Target, a phage protein: MIKLEIFNKKEKKKELYEREDTSVIELEEYWKLQEKIREYINTSDDPKKTTILEMQLKFIVKLFDDENITIDFLKKNIPSKKLNDTLVSVFREISPEEYEDEDSGDEEAK

Starting antibody Fv: VH: QVQLVQSGAEVKKPGASVKVSCKASGYTFTVSEMHWVRQAPGQGLEWMGYINPLSGDTKYNEKFKGKATMTSDTSASTAYMELSSLRSDDTAVYYCARPAPGNYGGLTYWGQGTTVTVSS VL: DIVMTQSPSTLSASVGDRVTITCKASQSVGFLWAWYQQKPGKAPKLLISDMSNLQSGVPSRFSGSGSGTEFTLTISSLQPDDFATYFCQQHVKQTWTFGQGTKLEIK

Predicted starting complex, target first:
């Protein structure tokens, strides 16, 4: 399950949106998103954080395909201090092996 | 699980060349550029450049143009860096590293490093 | 070329201390900065990247802030595992430049 937790300022409560795990097509769309962001950064002298954020939020809106989830809604209802955690929680569930860095744990001989 | 495994330590004389390898596994080799970073003994990190394994395009730190040559073999999922005309101040640990798709400003995955020692 | 200057070069501190390492860039790097930790004989480990993103497996006592020409790494309560060398890095103007490093030593 892919989860998106937001604080709905209008309703003054936390809301949880869920969807099924991604298909292979949706995983490919995720790779294309990240490639597009990297190309933007690699070819720009002064890449803009807001441009990257718009790309990320647009992908999340399409991913959940929910009438209540819009770019404006996400911008208004994700606390700024929680933005990174919110994005990472979605992206990690799509491509968990790329976020696994625990090979230094108890599984290693050293 | 993404892994970058580098070739073993090398001892060379001044004027020789060396070719360091970096074998990638756990991902599609062509989706990300491969960077090379060196660290002289007791010194900081120095970015050398990168190669795009899909296109073969390279970008070098100007300091290393003519010294370093970066190549890749997509069929072996391996990146290479060759250093020519070695000098004693080329003695360093050489790392390969790549960014992760979800991280935009840093090098997430690193090889274990290859020590190159240049001594007369 | 963008020059990255870290301060201090060496920092002596005790377990439990709050420590701050500063990186100053010769030109604006915006939000495209990162912090790495390196222990002797090991490859660098990415701690924090752009947008102040704490990397997976990095303790929450690590945080980063700043943009433009100055940014910082803060460890809120120093632990024994945190004695290492720290590097800042920028990724702007299609180049990668590291700071000279800060060695964090036990007092």
């Amino acid at each position: 399950m892919i989860k998106l937790e937001i604080f709905n300022k209008k309703e003054k409560k936390k809301e949880l949106y869920e969807r099924e795990d991604t298909s292979v097509i949706e995983l490919e769309e995720y790779w294309k998103l990240q490639e597009k962001i990297r190309e933007y950064i690699n070819t720009s002298d002064d890449p803009k954080k807001t441009t990257i954020l718009e790309m990320q939020l647009k992908f999340i809106v399409k991913l959940f395909d929910d009438e209540n989830i819009t770019i404006d809604f996400l911008k208004k209802n994700i606390p700024s201090k929680k933005l990174n955690d919110t994005l990472v929680s979605v992206f990690r569930e799509i491509s968990p092996e790329e976020y696994e860095d625990e090979d230094s744990g108890d599984e290693e001989a050293k | 699980q993404v892994q970058l495994v580098q070739s073993g330590a090398e001892v060379k004389k001044p004027g020789a060349s060396v070719k360091v390898s970096c074998k990638a596994s756990g991902y599609t080799f062509t989706v990300s550029e491969m960077h090379w970073v060196r660290q002289a003994p007791g010194q900081g990190l120095e970015w050398m450049g990168y190669i795009n394994p899909l296109s073969g395009d390279t970008k070098y730190n100007e300091k290393f143009k003519g010294k370093a040559t970066m190549t890749s073999d997509t069929s072996a999922s391996t990146a290479y860096m060759e250093l020519s005309s070695l000098r004693s101040d080329d003695t360093a640990v050489y790392y390969c590293a790549r960014p992760a798709p979800g991280n935009y400003g840093g090098l997430t995955y690193w090889g274990q490093g290859t020590t190159v020692t240049v001594s007369s | 070329d963008i020059v990255m200057t870290q301060s201090p070069s060496t920092l002596s501190a005790s377990v439990g201390d709050r420590v701050t390492i500063t990186c100053k860039a010769s030109q604006s790097v915006g939000f495209l900065w990162a912090w790495y930790q390196q222990k002797p004989g090991k490859a660098p480990k990415l701690l924090i990247s752009d947008m102040s993103n704490l990397q997976s497996g990095v303790p929450s006592r690590f945080s980063g802030s700043g943009s433009g020409t100055e940014f910082t790494l803060t460890i809120s309560s120093l632990q024994p595992d945190d004695f290492a060398t720290y590097f800042c890095q920028q990724h702007v103007k299609q180049t990668w430049t590291f700071g000279q490093g800060t060695k964090l030593e036990i007092k």

The site was largely helical. Target Q34, I37, I41 and Q56 met heavy Y104, the stretch from target P47 to I52 lay against light F31 and light L32, and acidic target E98 sat by heavy P101 and heavy Y109. Binder residues are always marked heavy or light, and all others belong to the target. Numbering is sequential along each chain and follows no antibody scheme. All structures and outcomes were computed, and none was measured in an experiment. Each round began from the parent sequence, meaning the best design up to that point.

## Round 1: heavy N103->W

Heavy N103, in CDR-H3, only grazed target R38. Predicted effect of heavy N103->W on binding: none. The tryptophan found no lasting partner, which probably explains why its bulk added nothing, although light D50 gained a salt bridge with K49. The parent sequence was kept.

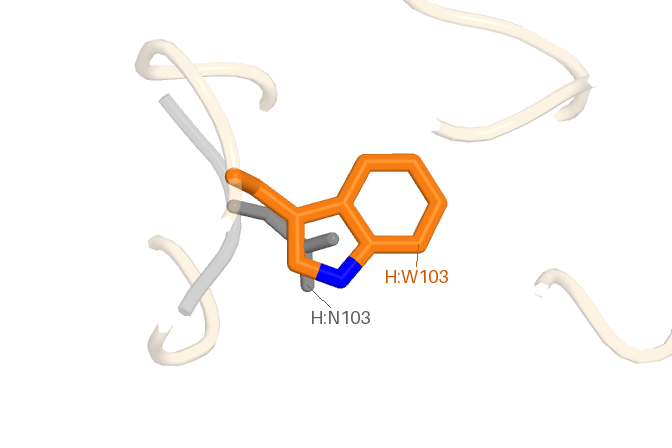
Heavy N103->W, with the old side chain gray and the new one orange; target residues are blue in close-ups, but none is near enough to appear here. Dashes in these pictures mark polar contacts in a single prediction; the text goes by what most predictions agree on, which may be fewer bonds.

## Round 2: heavy Y104->V

Heavy Y104, in CDR-H3, hydrogen-bonded to target Q34 and Q56 and rested against Q34, I37 and I41. With valine there, predicted binding stayed level. Only the I41 contact survived, the pose shifted, and light D50 paired with K49. The rearrangement may have made up for the missing hydrogen bonds. The substitution was not kept.

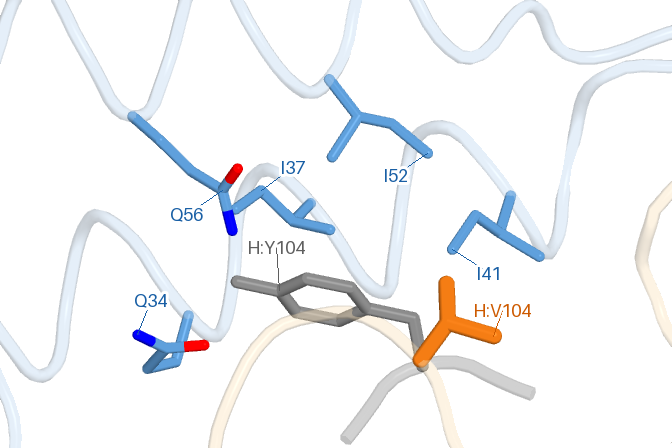
Heavy Y104->V with target Q34, I37, I41, I52 and Q56.

## Round 3: light M51->G

Light M51, in CDR-L2, lay against target K49. Glycine made the binder inferior to the parent sequence in predicted binding and was dropped. It hardly reached K49. Heavy Y104 also lost its packing against Q34 and heavy Y109 its hydrogen bond to the E98 backbone, while heavy P101 picked up Y99. Glycine's flexibility may have unsettled the fit beyond its own loop.

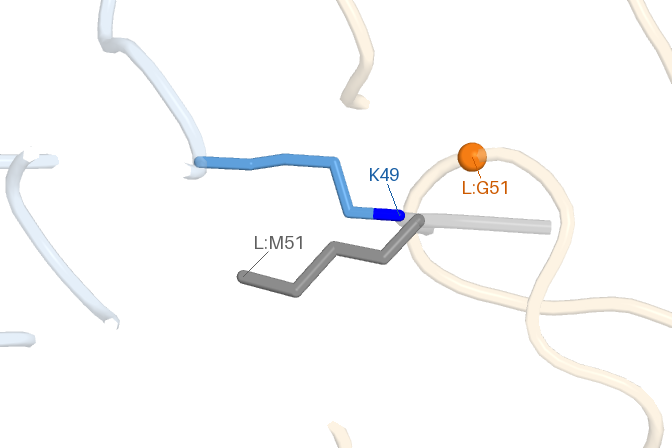
Light M51->G with target K49, the old binder laid onto the new pose.

## Round 4: heavy P101->D and light L54->V

Heavy P101, in CDR-H3, sat against target Q34 and E98, and light L54, in CDR-L2, brushed N84. The computed result for the pair was a large loss of binding relative to the parent sequence, which was retained. The variant could not be placed reliably on the target. An aspartate near E98 could have been repelled, but neither substitution was tested alone.

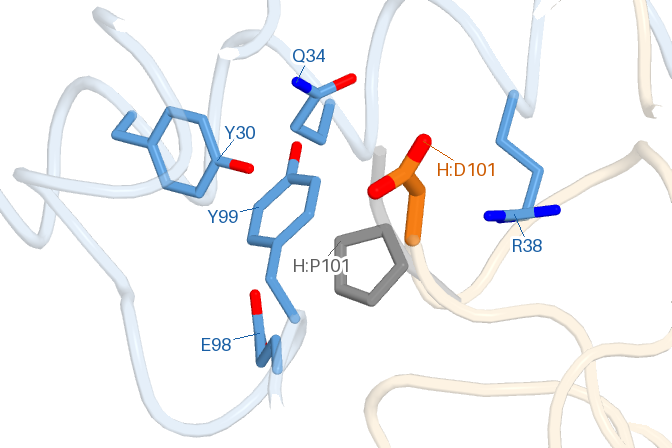
Heavy P101->D with target Y30, Q34, R38, E98 and Y99, the variant laid onto the earlier design's pose.

## Round 5: heavy L54->K

Heavy L54, in CDR-H2, had no consistent contact with the target. Relative to the parent sequence, lysine strengthened the predicted association. It formed a salt bridge with target E35, so its length and positive charge probably engaged an acid that leucine could not use. Elsewhere, heavy Y50 met N42, light Q94 met S44, and the heavy P101 backbone hydrogen-bonded to R38. This variant became the parent sequence.

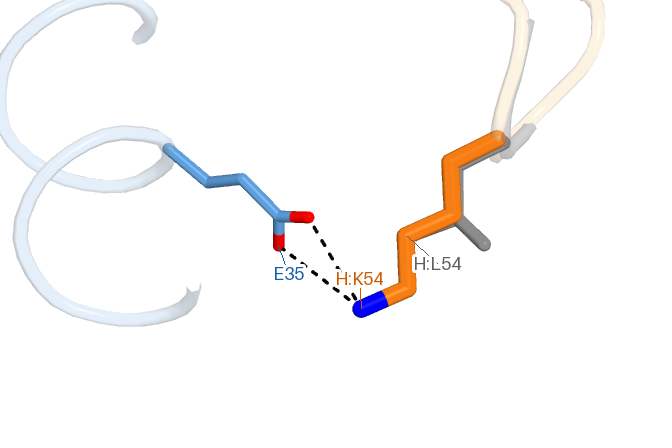
Heavy L54->K with target E35, the old binder laid onto the new pose.

## Round 6: heavy A100->E and heavy P101->Y

Both CDR-H3 residues hydrogen-bonded to target R38 through their backbones, and heavy P101 also leaned on Q34 and E98. After the substitutions, the binder was predicted to hold the target far more loosely than the parent sequence did. No dependable pose emerged. Crowding or added negative charge near E98 might have been responsible, though the two changes could not be separated. Both were discarded.

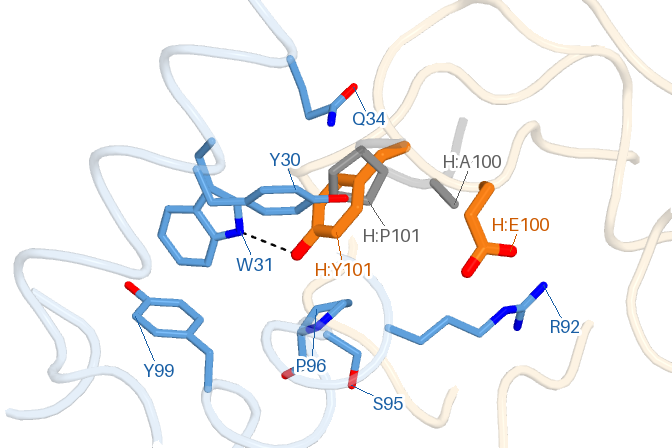
Heavy A100->E and heavy P101->Y with target Y30, W31, Q34, R92, S95, P96 and Y99.

## Round 7: light H91->N

Light H91, in CDR-L3, made only glancing contact with target I41. Light H91->N had no predicted effect on binding. Asparagine touched I41 just as faintly, and the heavy P101 backbone lost its hydrogen bond to R38. In this setting neither side chain seemed to contribute much, and the parent sequence stood.

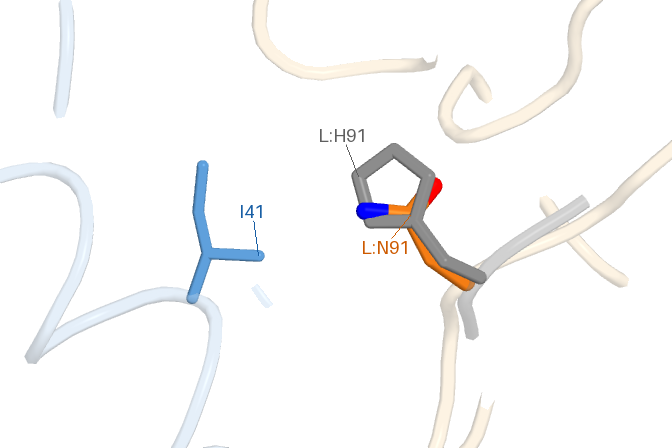
Light H91->N with target I41.

## Round 8: heavy Y104->M and light M51->T

Heavy Y104 hydrogen-bonded to target Q34 and Q56 and contacted I37, I41 and I52, whereas light M51 now had no stable partner. Given both substitutions, modelled binding stayed level. Heavy M104 kept I41 and I52 and made a backbone hydrogen bond to R38, while light T51 stayed unengaged. Heavy A100 and heavy P101 lost their bonds to R38, and light L32 left I41. As in round 2, a hydrophobic side chain appeared able to stand in for the tyrosine. Neither change was kept.

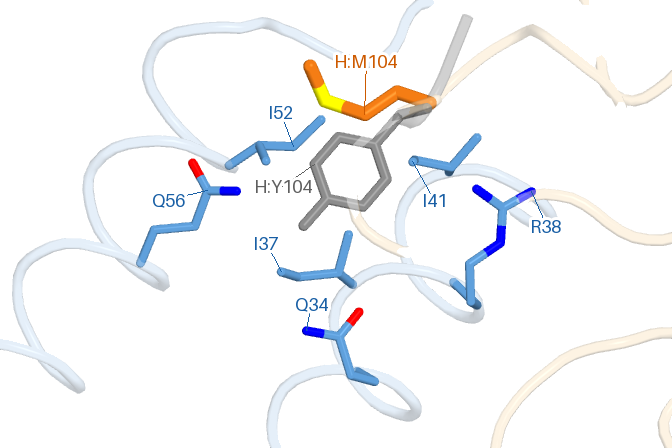
Heavy Y104->M with target Q34, I37, R38, I41, I52 and Q56.

## Round 9: light Q94->E

Light Q94, in CDR-L3, lay along target N42, T43 and S44 and hydrogen-bonded to D45. In predicted binding, glutamate made the binder far inferior to the parent sequence, and it was rejected. The complex had no trustworthy pose. Glutamate has nearly the shape of glutamine but carries a negative charge and lacks the amide donor, so it probably turned a hydrogen bond with D45 into repulsion.

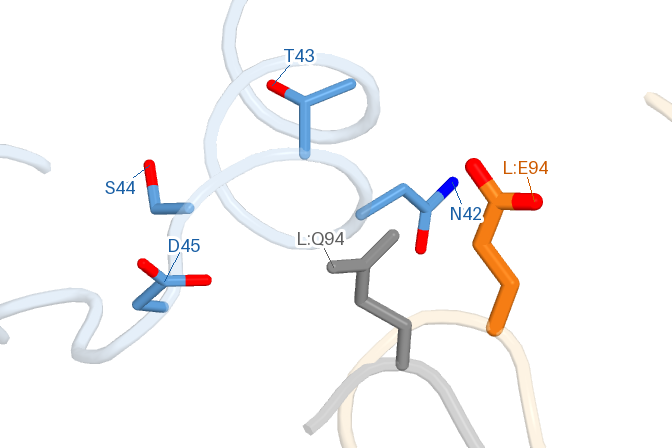
Light Q94->E with target N42, T43, S44 and D45.

## Round 10: heavy P99->A

Heavy P99, in CDR-H3, pressed against target R38. Binding was computed for the alanine variant, and the result was a loss relative to the parent sequence. Alanine scarcely reached R38, the salt bridge from heavy E33 to R38 disappeared, heavy Y50 left N42, and light Q94 left T43. The rigid ring may have supported both the loop and the arginine's position. Proline stayed.

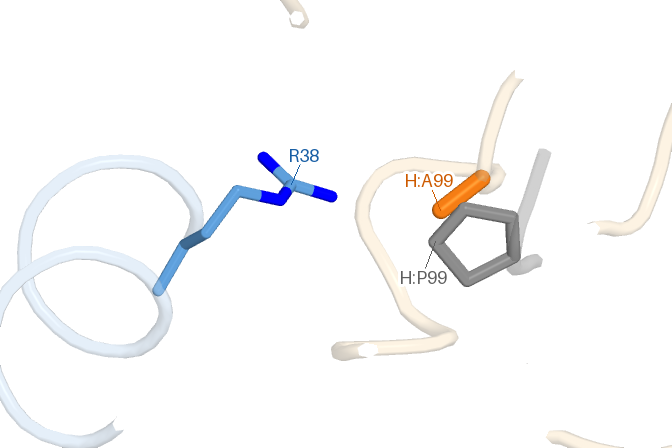
Heavy P99->A with target R38.

## Round 11: heavy P101->L and light D50->W

Heavy P101 contacted target Q34 and E98 and made a backbone hydrogen bond to R38. Light D50, in CDR-L2, formed a salt bridge with K49. Relative to the parent sequence, the pair greatly strengthened the predicted association.

Heavy L101 kept Q34 and E98, reached Y30, and hydrogen-bonded to E98 through its backbone. Light W50 settled against I41 and I52. Heavy R98 gained a salt bridge with E98, the heavy G102 backbone bonded to Q34, and heavy Y109 bonded to the E97 backbone. In exchange, heavy Y50 lost N42, and heavy P99 and heavy A100 lost R38. Greater hydrophobic burial and the new polar contacts plausibly outweighed the losses, but neither substitution could be credited alone. Both were carried forward.

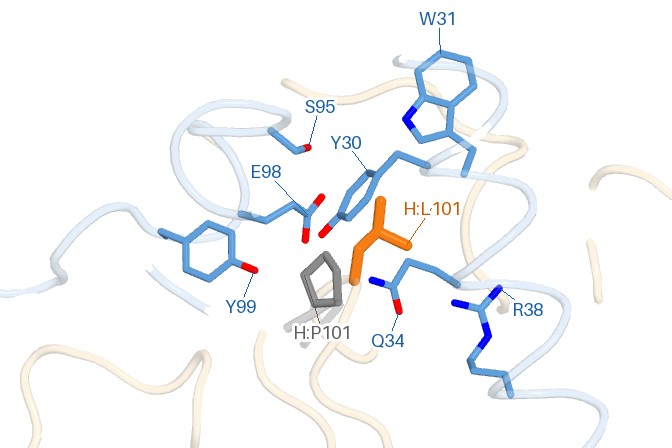
Heavy P101->L with target Y30, W31, Q34, R38, S95, E98 and Y99.

## Round 12: heavy Y109->N

Heavy Y109, in CDR-H3, hydrogen-bonded to the backbone of target E97 and E98 and rested on E98. After the substitution, the binder was expected to hold on about as tightly as the parent sequence, which was kept. Asparagine merely skimmed E102. The heavy V31 bond to R38, the heavy G102 bond to Q34 and the heavy L101 contact with Y30 were lost. New contacts from heavy P99 and heavy N103 to R38, and from heavy A100 to E98, may have compensated.

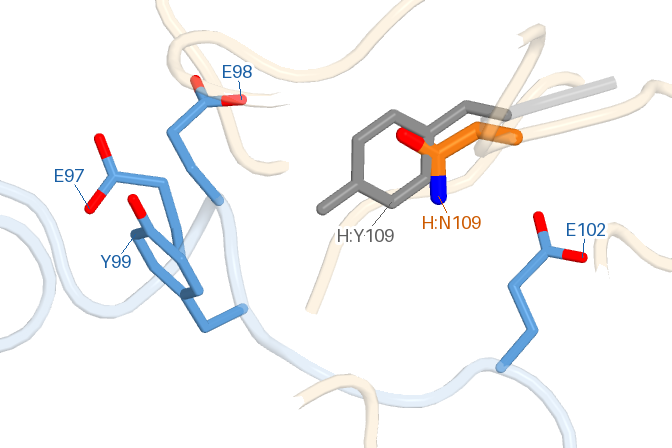
Heavy Y109->N with target E97, E98, Y99 and E102.

## Round 13: light L54->S

Light L54 now lay against target Y99. Computed effect of serine on binding: none. It made no persistent contact, heavy L101 lost Y30, and light Q94 lost a hydrogen bond to the N42 backbone. The leucine's contact was apparently dispensable, but the parent sequence remained unchanged.

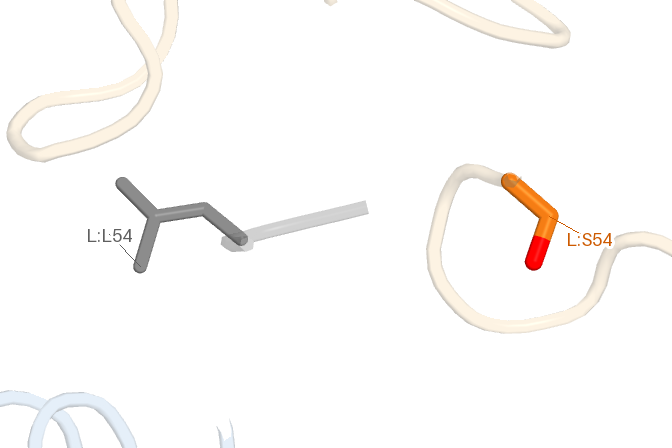
Light L54->S, the old binder laid onto the new pose, with no target residue near enough to draw.

## Round 14: heavy Y109->Q

Heavy Y109 still held the backbone of target E97 and E98. With glutamine in its place, predicted binding stayed level. The new side chain had no regular partner, heavy G102 lost its bond to Q34, and light L54 left Y99. The contacts did not explain this tolerance, though together with round 12 it suggested that the tyrosine was not essential. Glutamine was not adopted.

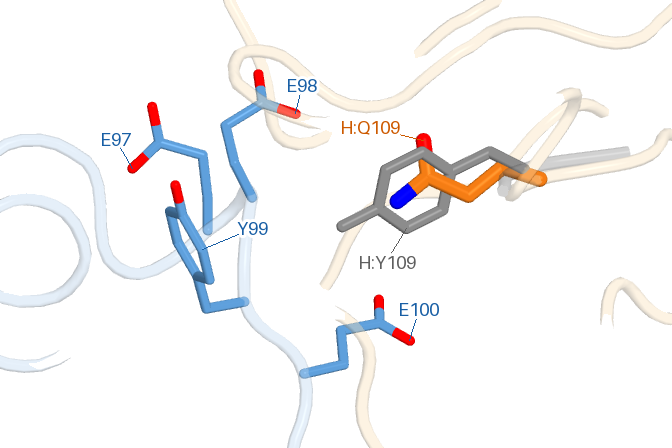
Heavy Y109->Q with target E97, E98, Y99 and E100.

## Round 15: heavy E33->W

Heavy E33, in CDR-H1, by now only brushed target R38 and N42. Tryptophan left the binder on par with the parent sequence in modelled binding. Its ring lay across R38, E39 and N42, but heavy V31 lost its backbone bond to R38 and light L54 lost Y99. Gains and losses may have cancelled, and glutamate was retained.

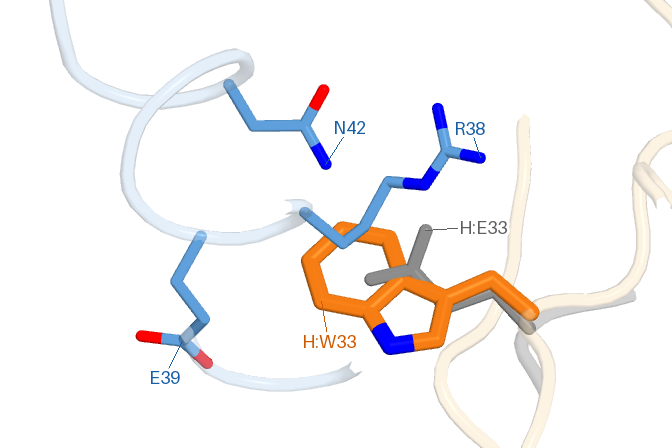
Heavy E33->W with target R38, E39 and N42.

## Round 16: light H91->N

Light H91 still only grazed target I41. For the asparagine variant, the computed result was a gain in binding over the parent sequence. Light N91 hydrogen-bonded to R38 and heavy Y109 gained a bond to the E100 backbone, while heavy V31 lost R38 and light L54 lost Y99. The same substitution had been neutral in round 7, so the round 11 pair had probably brought R38 within reach of the amide. It was carried forward.

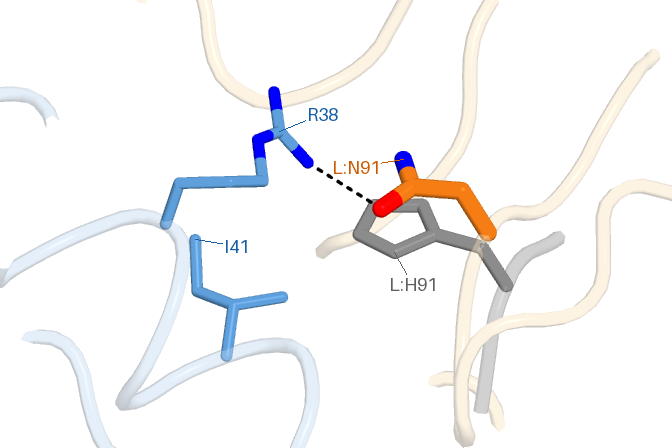
Light H91->N with target R38 and I41.

## Final design and target preferences

The best design of the series: VH: QVQLVQSGAEVKKPGASVKVSCKASGYTFTVSEMHWVRQAPGQGLEWMGYINPKSGDTKYNEKFKGKATMTSDTSASTAYMELSSLRSDDTAVYYCARPALGNYGGLTYWGQGTTVTVSS VL: DIVMTQSPSTLSASVGDRVTITCKASQSVGFLWAWYQQKPGKAPKLLISWMSNLQSGVPSRFSGSGSGTEFTLTISSLQPDDFATYFCQQNVKQTWTFGQGTKLEIK

It carried heavy L54->K, heavy P101->L, light D50->W and light H91->N. Its predicted binding ranked far above that of the start, and its interface was modelled with confidence.

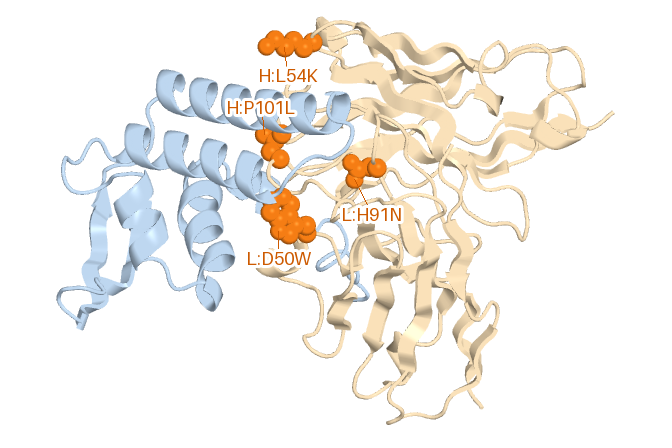
The whole final complex, target pale blue and binder pale orange, with side chains that differ from the start as orange spheres.

The predictions favored hydrophobic side chains over the target's nonpolar surfaces. Heavy L101 lay by Y30, Q34 and E98, and light W50 by K49 and I52, a benefit seen only for the pair. Light F31 and light L32 covered the area around P47, and heavy Y104 covered I41, where valine or methionine also served.

Around that core, they favored matched charges and hydrogen bonds: heavy K54 facing E35, heavy R98 facing E98, and neutral amides at light 91 near R38 and light 94 near N42 and D45. The asparagine helped only once heavy L101 and light W50 were present. Heavy 33, heavy 103, heavy 109 and light 54 accepted the single substitutions tried without improving.

The predictions disfavored an acid at light 94, glycine at light 51 and alanine in place of heavy P99. They also strongly disfavored both paired substitutions that put an acid at heavy 100 or heavy 101, in the loop facing target E98.